# A nanobody against a Streptococcus suis helix-turn-helix transcriptional regulator

Target sequence: MKYQNNIQKIRKQHKLTQQELADEVGITSRTLQRYESGESEIKLSKATILADYFDVPVSEIVNYNVPEDSVIITKDTYDLLVDGFNKYEAIKSSIRNLLDL

Starting nanobody, numbered sequentially along the chain: QVQLVESGGGLVQAGGSLRLSCAASGSITSFGPMGWYRQAPGKQREVVATSLRSGYTTYADSVKGRFTISRDNDKNTVDLQMNNLKPEDTADYYCRAIPGYYAPSRDPYWGQGTQVTVSS

The predicted pose of the binder on its target:
């Protein structure tokens, strides 16, 4: 069985060799090679370290696809969007009241 | 644009200590990995220590137990405390920082280097 992930793709996008990445995150290059080939399943703890290194969500590492019509955002961004939506709804309600619609 | 400014290098006797400091200045204020590399004359550049945004740290086997990396994400600084120095630690030491996920470019920034010489 081969375990799919995006480690090789992301590593190459950052122009790193397997040895360079392995040294940066404190694993052996053989272990990294086995993750990339799918020969070994990556543990969540190791996937989290790789996600931290590349500064991406762990879903980017473990080949977990967010649905096409969805996004992952920070709590701060979510709170701003919710506040903005609530203000928009309040303004829209006020305009309807003035126009008696 | 970002500048990394290293300091703290110099000449020290074997068994001694040095503290290297690196400060990032410029328009980018958020970094993922920050760390230290070294290059001895005639050798390939190697990673010495890396600090990730979460606080996870890694060290080259040759420096484990002797070197300690620390960072301050608010000040965008990364320091390397080097204890029990050995002549084989003699090298040019370079700071490196990689911008965070949302930066316009994620290409690494490098410092100019600071020389560490350990005499026997």
């Amino acid at each position: 069985m081969k375990y799919q992930n995006n480690i090789q793709k992301i590593r190459k996008q950052h122009k790193l060799t397997q040895q360079e990445l392995a040294d940066e995150v404190g694993i052996t290059s053989r272990t990294l090679q086995r993750y990339e080939s799918g020969e070994s399943e990556i543990k969540l703890s190791k996937a989290t370290i790789l996600a931290d290194y590349f500064d991406v969500p762990v879903s980017e590492i473990v080949n977990y696809n967010v649905p096409e019509d969805s996004v992952i955002i920070t709590k701060d961004t979510y709170d701003l969007l919710v506040d903005g939506f609530n203000k928009y709804e309040a303004i829209k309600s006020s305009i309807r009241n003035l126009l008696d619609l | 644009q970002v500048q990394l400014v290293e300091s703290g290098g110099g000449l020290v006797q074997a068994g001694g200590s040095l503290r290297l400091s690196c400060a990032a200045s410029g328009s980018i204020t958020s970094f993922g990995p920050m760390g230290w590399y070294r290059q001895a004359p005639g050798k390939q550049r190697e990673v010495v220590a890396t600090s990730l945004r979460s606080g996870y740290t890694t060290y080259a086997d040759s420096v484990k137990g002797r070197f300690t990396i620390s960072r301050d994400n608010d000040k965008n600084t990364v320091d390397l405390q080097m204890n029990n120095l050995k002549p084989e630690d003699t090298a040019d030491y370079y700071c490196r920082a990689i911008p965070g996920y949302y930066a316009p470019s994620r290409d690494p920034y490098w410092g100019q280097g600071t020389q560490v010489t350990v005499s026997s």

All structures and effects of sequence changes described here are computed predictions, not measurements.

## The CDR3 loop

The first variant changes the binder's Gly100 and Arg106 to Met. Gly100 grazes target Asp55, and Arg106 hydrogen-bonds to the backbone of target Phe54. According to the prediction, the pair makes the binder worse at holding the target. No reliable pose emerges, so the cause is unclear, and the start remains the working design.

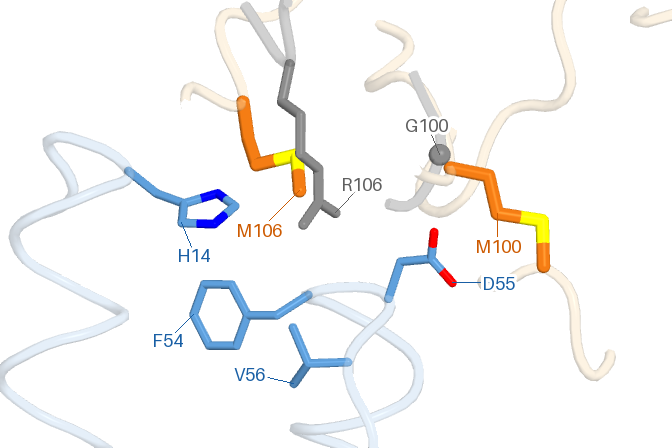
Arg106 to Met and Gly100 to Met near target His14, Phe54 and Asp55, with old side chains gray, new ones orange and target residues blue. The close-ups each come from a single predicted structure, whose polar contacts are dashed; the text counts only contacts that most of the models share.

Next comes Tyr101 to Arg. The tyrosine lies against target Asp55 and Val56, with a backbone hydrogen bond to Asp55. This variant is expected to gain affinity and becomes the working design. Arginine keeps the Asp55 contacts, touches target Pro57 and forms a salt bridge with target Glu60, a charge pairing that probably explains the gain.

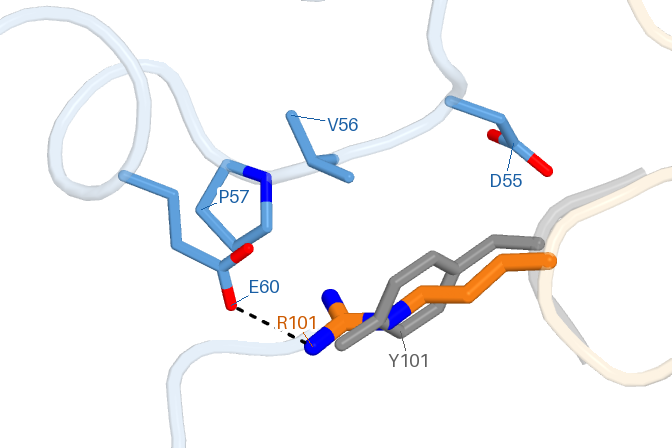
Tyr101 to Arg, with target Asp55, Val56, Pro57 and Glu60.

## CDR2 and the target helices

Ser54 to Lys is paired with Thr58 to Asn. The serine hydrogen-bonds to target Asp52, while the threonine bonds to the backbone of target Glu24 and rests on Glu24, Val25 and Gly26. The predicted verdict is better, and both changes carry forward. Lys54 packs against Asp52 and keeps a backbone bond to it, Asn58 bonds to the backbone of target Asp23, and the binder's Thr50 shifts its bond to Glu24's backbone. Positive charge may suit this acidic surface, but neither change can be credited alone.

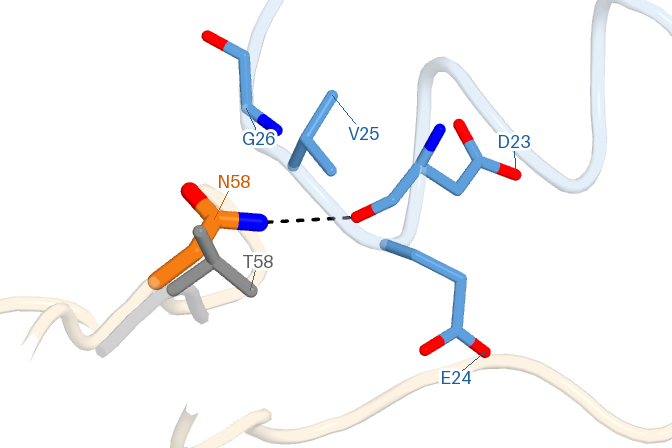
Thr58 to Asn, with target Asp23, Glu24, Val25 and Gly26.

Thr50 to Tyr, Arg53 to Tyr and Tyr56 to Val come together. The old residues respectively contact target Glu24, form a salt bridge with target Asp55 and lean on target Ile49. Computed affinity is far lower than the working design's. With no dependable pose, crowding at position 50 and lost contacts at the other two are only possible explanations.

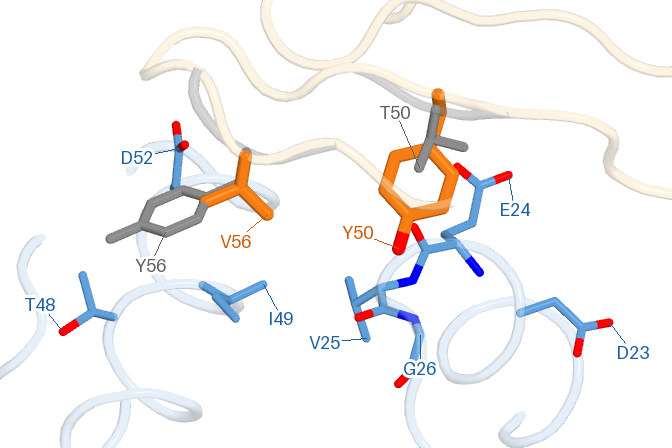
Thr50 to Tyr and Tyr56 to Val, laid onto the earlier pose near target Glu24, Ile49 and Asp52.

Another variant combines Thr50 to Val, Leu52 to Asp and Gly100 to Ala. Thr50 meets target Glu24, Gly100 skims target Asp55, and Leu52 nestles against target Ile49, Asp52 and Tyr53. The prediction has this binder holding the target much less well. Its placement is uncertain, though putting an acid in a partly hydrophobic site beside the target's Asp52 is a plausible cause.

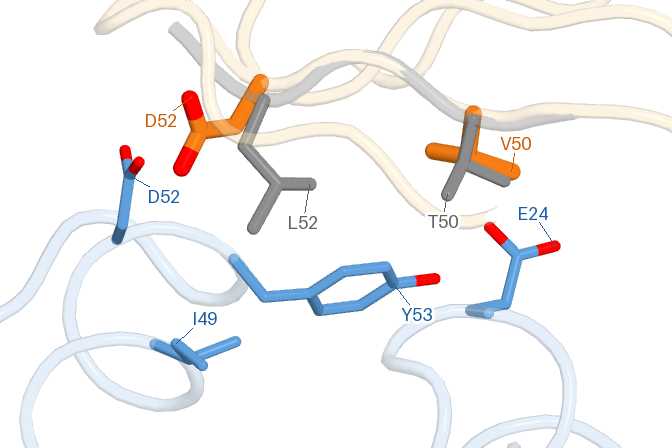
Leu52 to Asp and Thr50 to Val, laid onto the earlier pose near target Glu24, Ile49, Asp52 and Tyr53.

Tyr56 to Asp replaces the ring that rests on target Ile49. The variant is expected to lose much of its affinity. The aspartate sits close to target Asp52, so charge repulsion probably compounds the loss of packing.

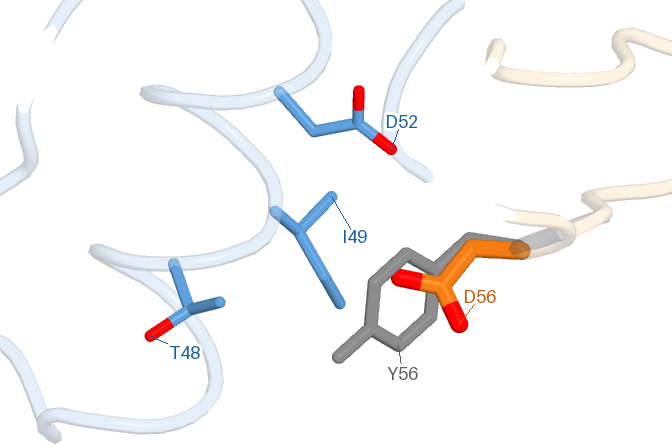
Tyr56 to Asp, with target Thr48, Ile49 and Asp52.

## Around target Glu24

Thr50 to Ile replaces a residue that packs against target Glu24 and bonds to its backbone. The prediction finds essentially no difference, and the working design keeps threonine. Isoleucine preserves the packing while the binder's Asn58 picks up a bond to Glu24's backbone, perhaps compensating for the one lost.

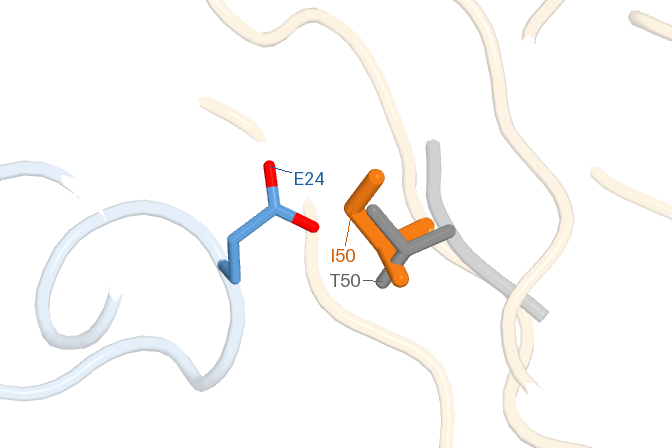
Thr50 to Ile, with target Glu24.

Arg96 to Ser accompanies Ile98 to Val. Arg96 forms a salt bridge with target Glu24, whereas Ile98 only brushes target Tyr53. Predicted affinity is lower than the working design's. Neither new residue makes a lasting contact, and although the binder's Tyr37 now packs against Glu24, that seems a poor substitute for the salt bridge.

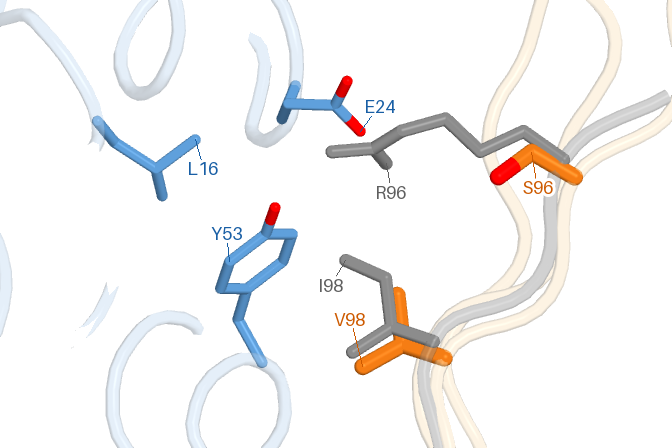
Arg96 to Ser and Ile98 to Val, with target Leu16, Glu24 and Tyr53.

Tyr56 to Leu and Arg96 to Lys alter the residues facing target Ile49 and Glu24, respectively. According to the prediction, the binder becomes far worse at holding the target. Leucine still meets Ile49 and lysine still pairs with Glu24, although the binder's Asn58 loses its bond to target Asp23. These contacts do not readily explain so large a drop.

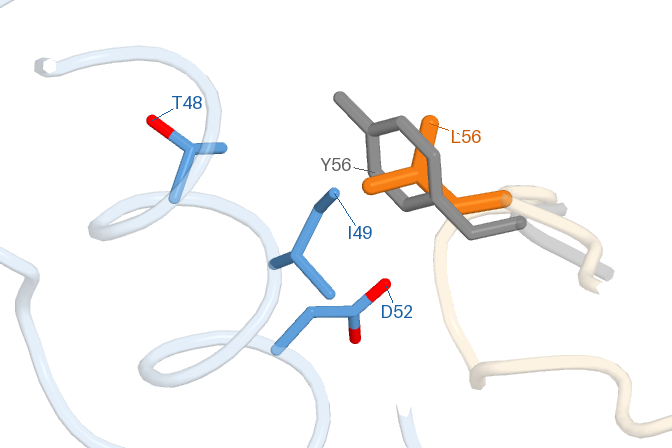
Tyr56 to Leu, with target Thr48, Ile49 and Asp52.

## Contacts with target Tyr53 and its surroundings

Leu52 to Arg is combined with Asn58 to Thr. The leucine sits among target Ile49, Asp52 and Tyr53, and the asparagine contacts target Asp23, Val25 and Gly26. The variant is expected to lose affinity sharply, and it has no convincing pose. Since earlier designs accommodate Thr58, suspicion falls on the long, charged arginine in leucine's place.

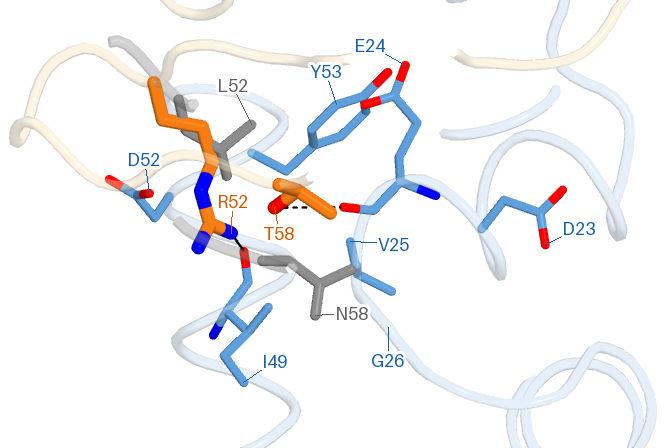
Leu52 to Arg and Asn58 to Thr, with target Asp23, Val25, Ile49, Asp52 and Tyr53.

Ile98 to Val now appears alone, shortening a side chain that scarcely reaches target Tyr53. The computed result is about the same, so the working design stands. Valine makes no persistent contact, suggesting that isoleucine contributes little and that the earlier paired loss came mainly from removing Arg96.

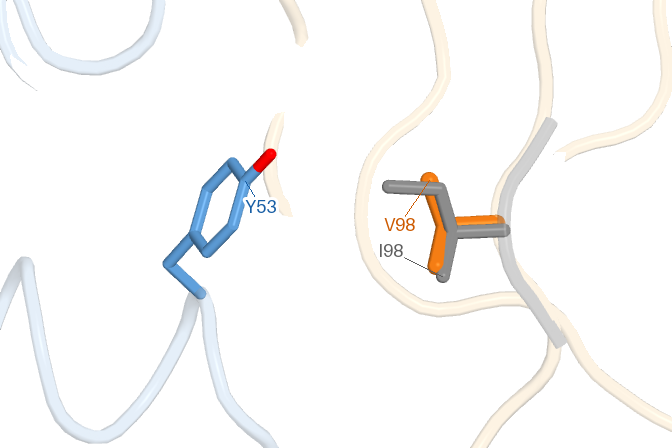
Ile98 to Val, with target Tyr53.

The next variant joins Thr50 to Ile, Ile98 to Arg and Arg106 to Phe. Thr50 contacts target Glu24, Ile98 grazes target Tyr53, and Arg106 hydrogen-bonds to target His14 and the Phe54 backbone. Predicted affinity is higher, and all three changes enter the working design. Ile50 packs on Glu24, Arg98 adds a second salt bridge to it, and Phe106 lies against His14 and Tyr53. The binder's Arg53 also gains a backbone bond to target Asp52. Because Ile50 alone was neutral, the new charge pair, the aromatic packing or both probably account for the gain.

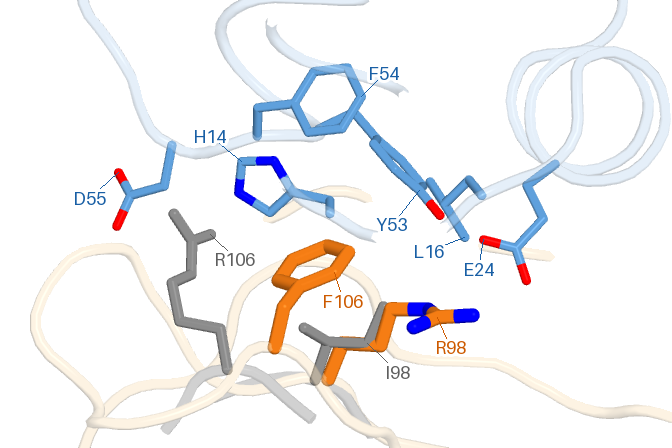
Arg106 to Phe and Ile98 to Arg, with target His14, Glu24, Tyr53 and Phe54.

Ile50 to Lys, Arg53 to Lys and Phe106 to Tyr follow. The old residues contact, in turn, target Glu24, target Asp52, and target His14 and Tyr53. The modelled binder holds the target far less well. It settles into no trustworthy pose, leaving the responsible change unknown.

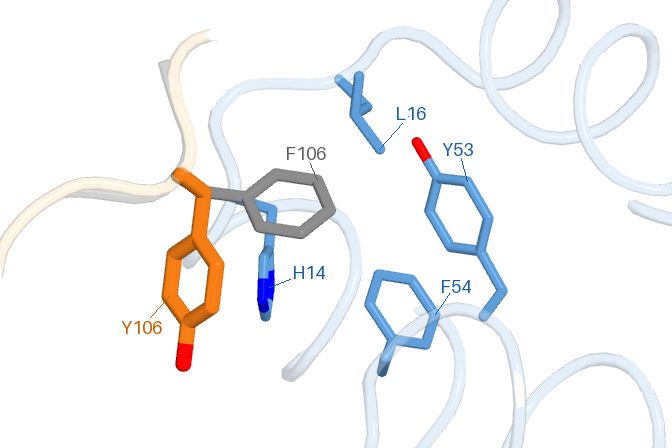
Phe106 to Tyr, with target His14, Leu16, Tyr53 and Phe54.

## The acidic residues facing CDR2 and CDR3

Ile50 to Ala, Lys54 to Arg and Arg98 to Trp are made together. Ile50 packs against target Glu24, Lys54 against target Asp52, and Arg98 pairs with Glu24's charge. A large loss of affinity is expected. No clear pose results, but giving up both packing and a salt bridge at Glu24 could be the reason.

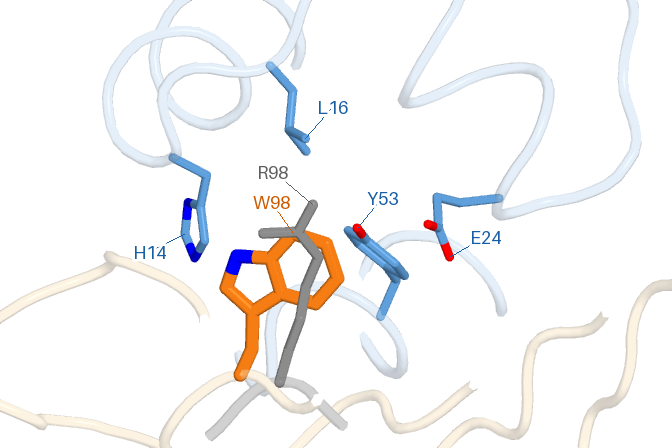
Arg98 to Trp, with target His14, Leu16, Glu24 and Tyr53.

Leu52 to Glu alters only the residue lying on target Ile49, Asp52 and Tyr53. The predicted verdict is far worse. Glutamate keeps those contacts and even bonds to Tyr53's backbone, but it brings negative charge near target Asp52, and the binder's Arg53 loses its bond there. Together with the Asp and Arg variants, this suggests that the site favors an uncharged, hydrophobic side chain.

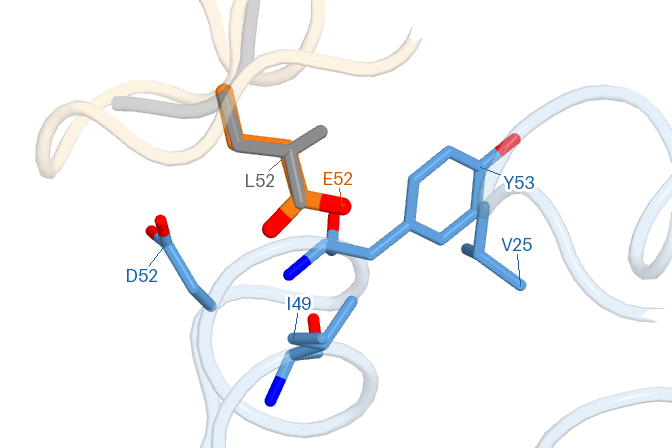
Leu52 to Glu, with target Val25, Ile49, Asp52 and Tyr53.

Ile50 to Arg comes with Gly55 to Thr. Ile50 rests on target Glu24, and Gly55 lightly touches target Asp52. Computed affinity is lower than the working design's. Arg50 forms a salt bridge with target Asp23, while Thr55 finds no stable contact. Despite some added packing elsewhere, the binder's Tyr37 loses its bond to Glu24, and Asn58 loses contact with Asp23 and target Val25. The new bridge may cost more than it adds, although Thr55 could also contribute.

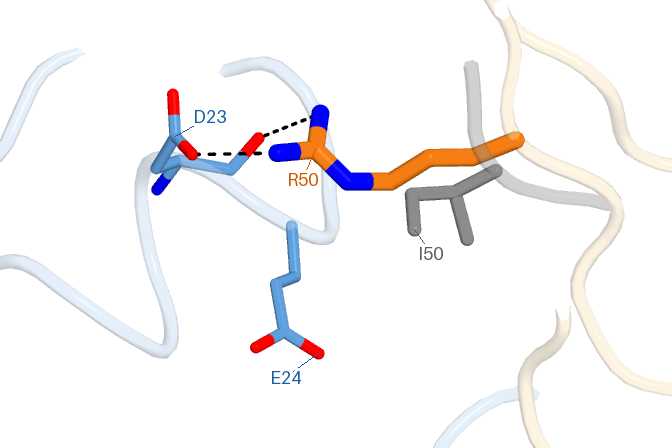
Ile50 to Arg, with target Asp23 and Glu24.

## What the target wants from a binder

The best design carries Ile50, Lys54, Asn58, Arg98, Arg101 and Phe106 in place of the starting residues. It is predicted to bind far better than the start, with moderate confidence in the interface.

Final sequence: QVQLVESGGGLVQAGGSLRLSCAASGSITSFGPMGWYRQAPGKQREVVAISLRKGYTNYADSVKGRFTISRDNDKNTVDLQMNNLKPEDTADYYCRARPGRYAPSFDPYWGQGTQVTVSS

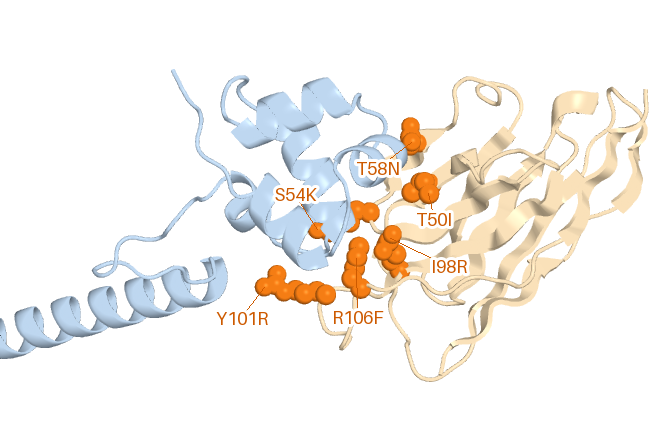
The final complex, with the target pale blue, the binder pale orange and the changed side chains as orange spheres.

The predictions favor arginines that reach the target's acids: binder Arg96 and Arg98 at Glu24, and Arg101 at Glu60. They also favor hydrophobic or aromatic packing, with binder Leu52 on target Ile49 and Tyr53, Tyr56 on Val25 and Ile49, and Phe106 on His14 and Tyr53. Hydrogen bonds complete the interface, from binder Tyr37 to target Glu24, from the Arg53 and Lys54 backbones to Asp52, and from Asn58 to the Asp23 and Glu24 backbones. The case for Lys54, Asn58, Arg98 and Phe106 rests on combined changes.

The predictions argue against acids near target Asp52, charge at binder position 52, and replacing Tyr56 or Arg96. Position 50 accepts threonine or isoleucine, whereas every variant with a long, charged residue there fares worse. Even on this acidic surface, positive charge appears to help only where it leaves neighboring contacts intact.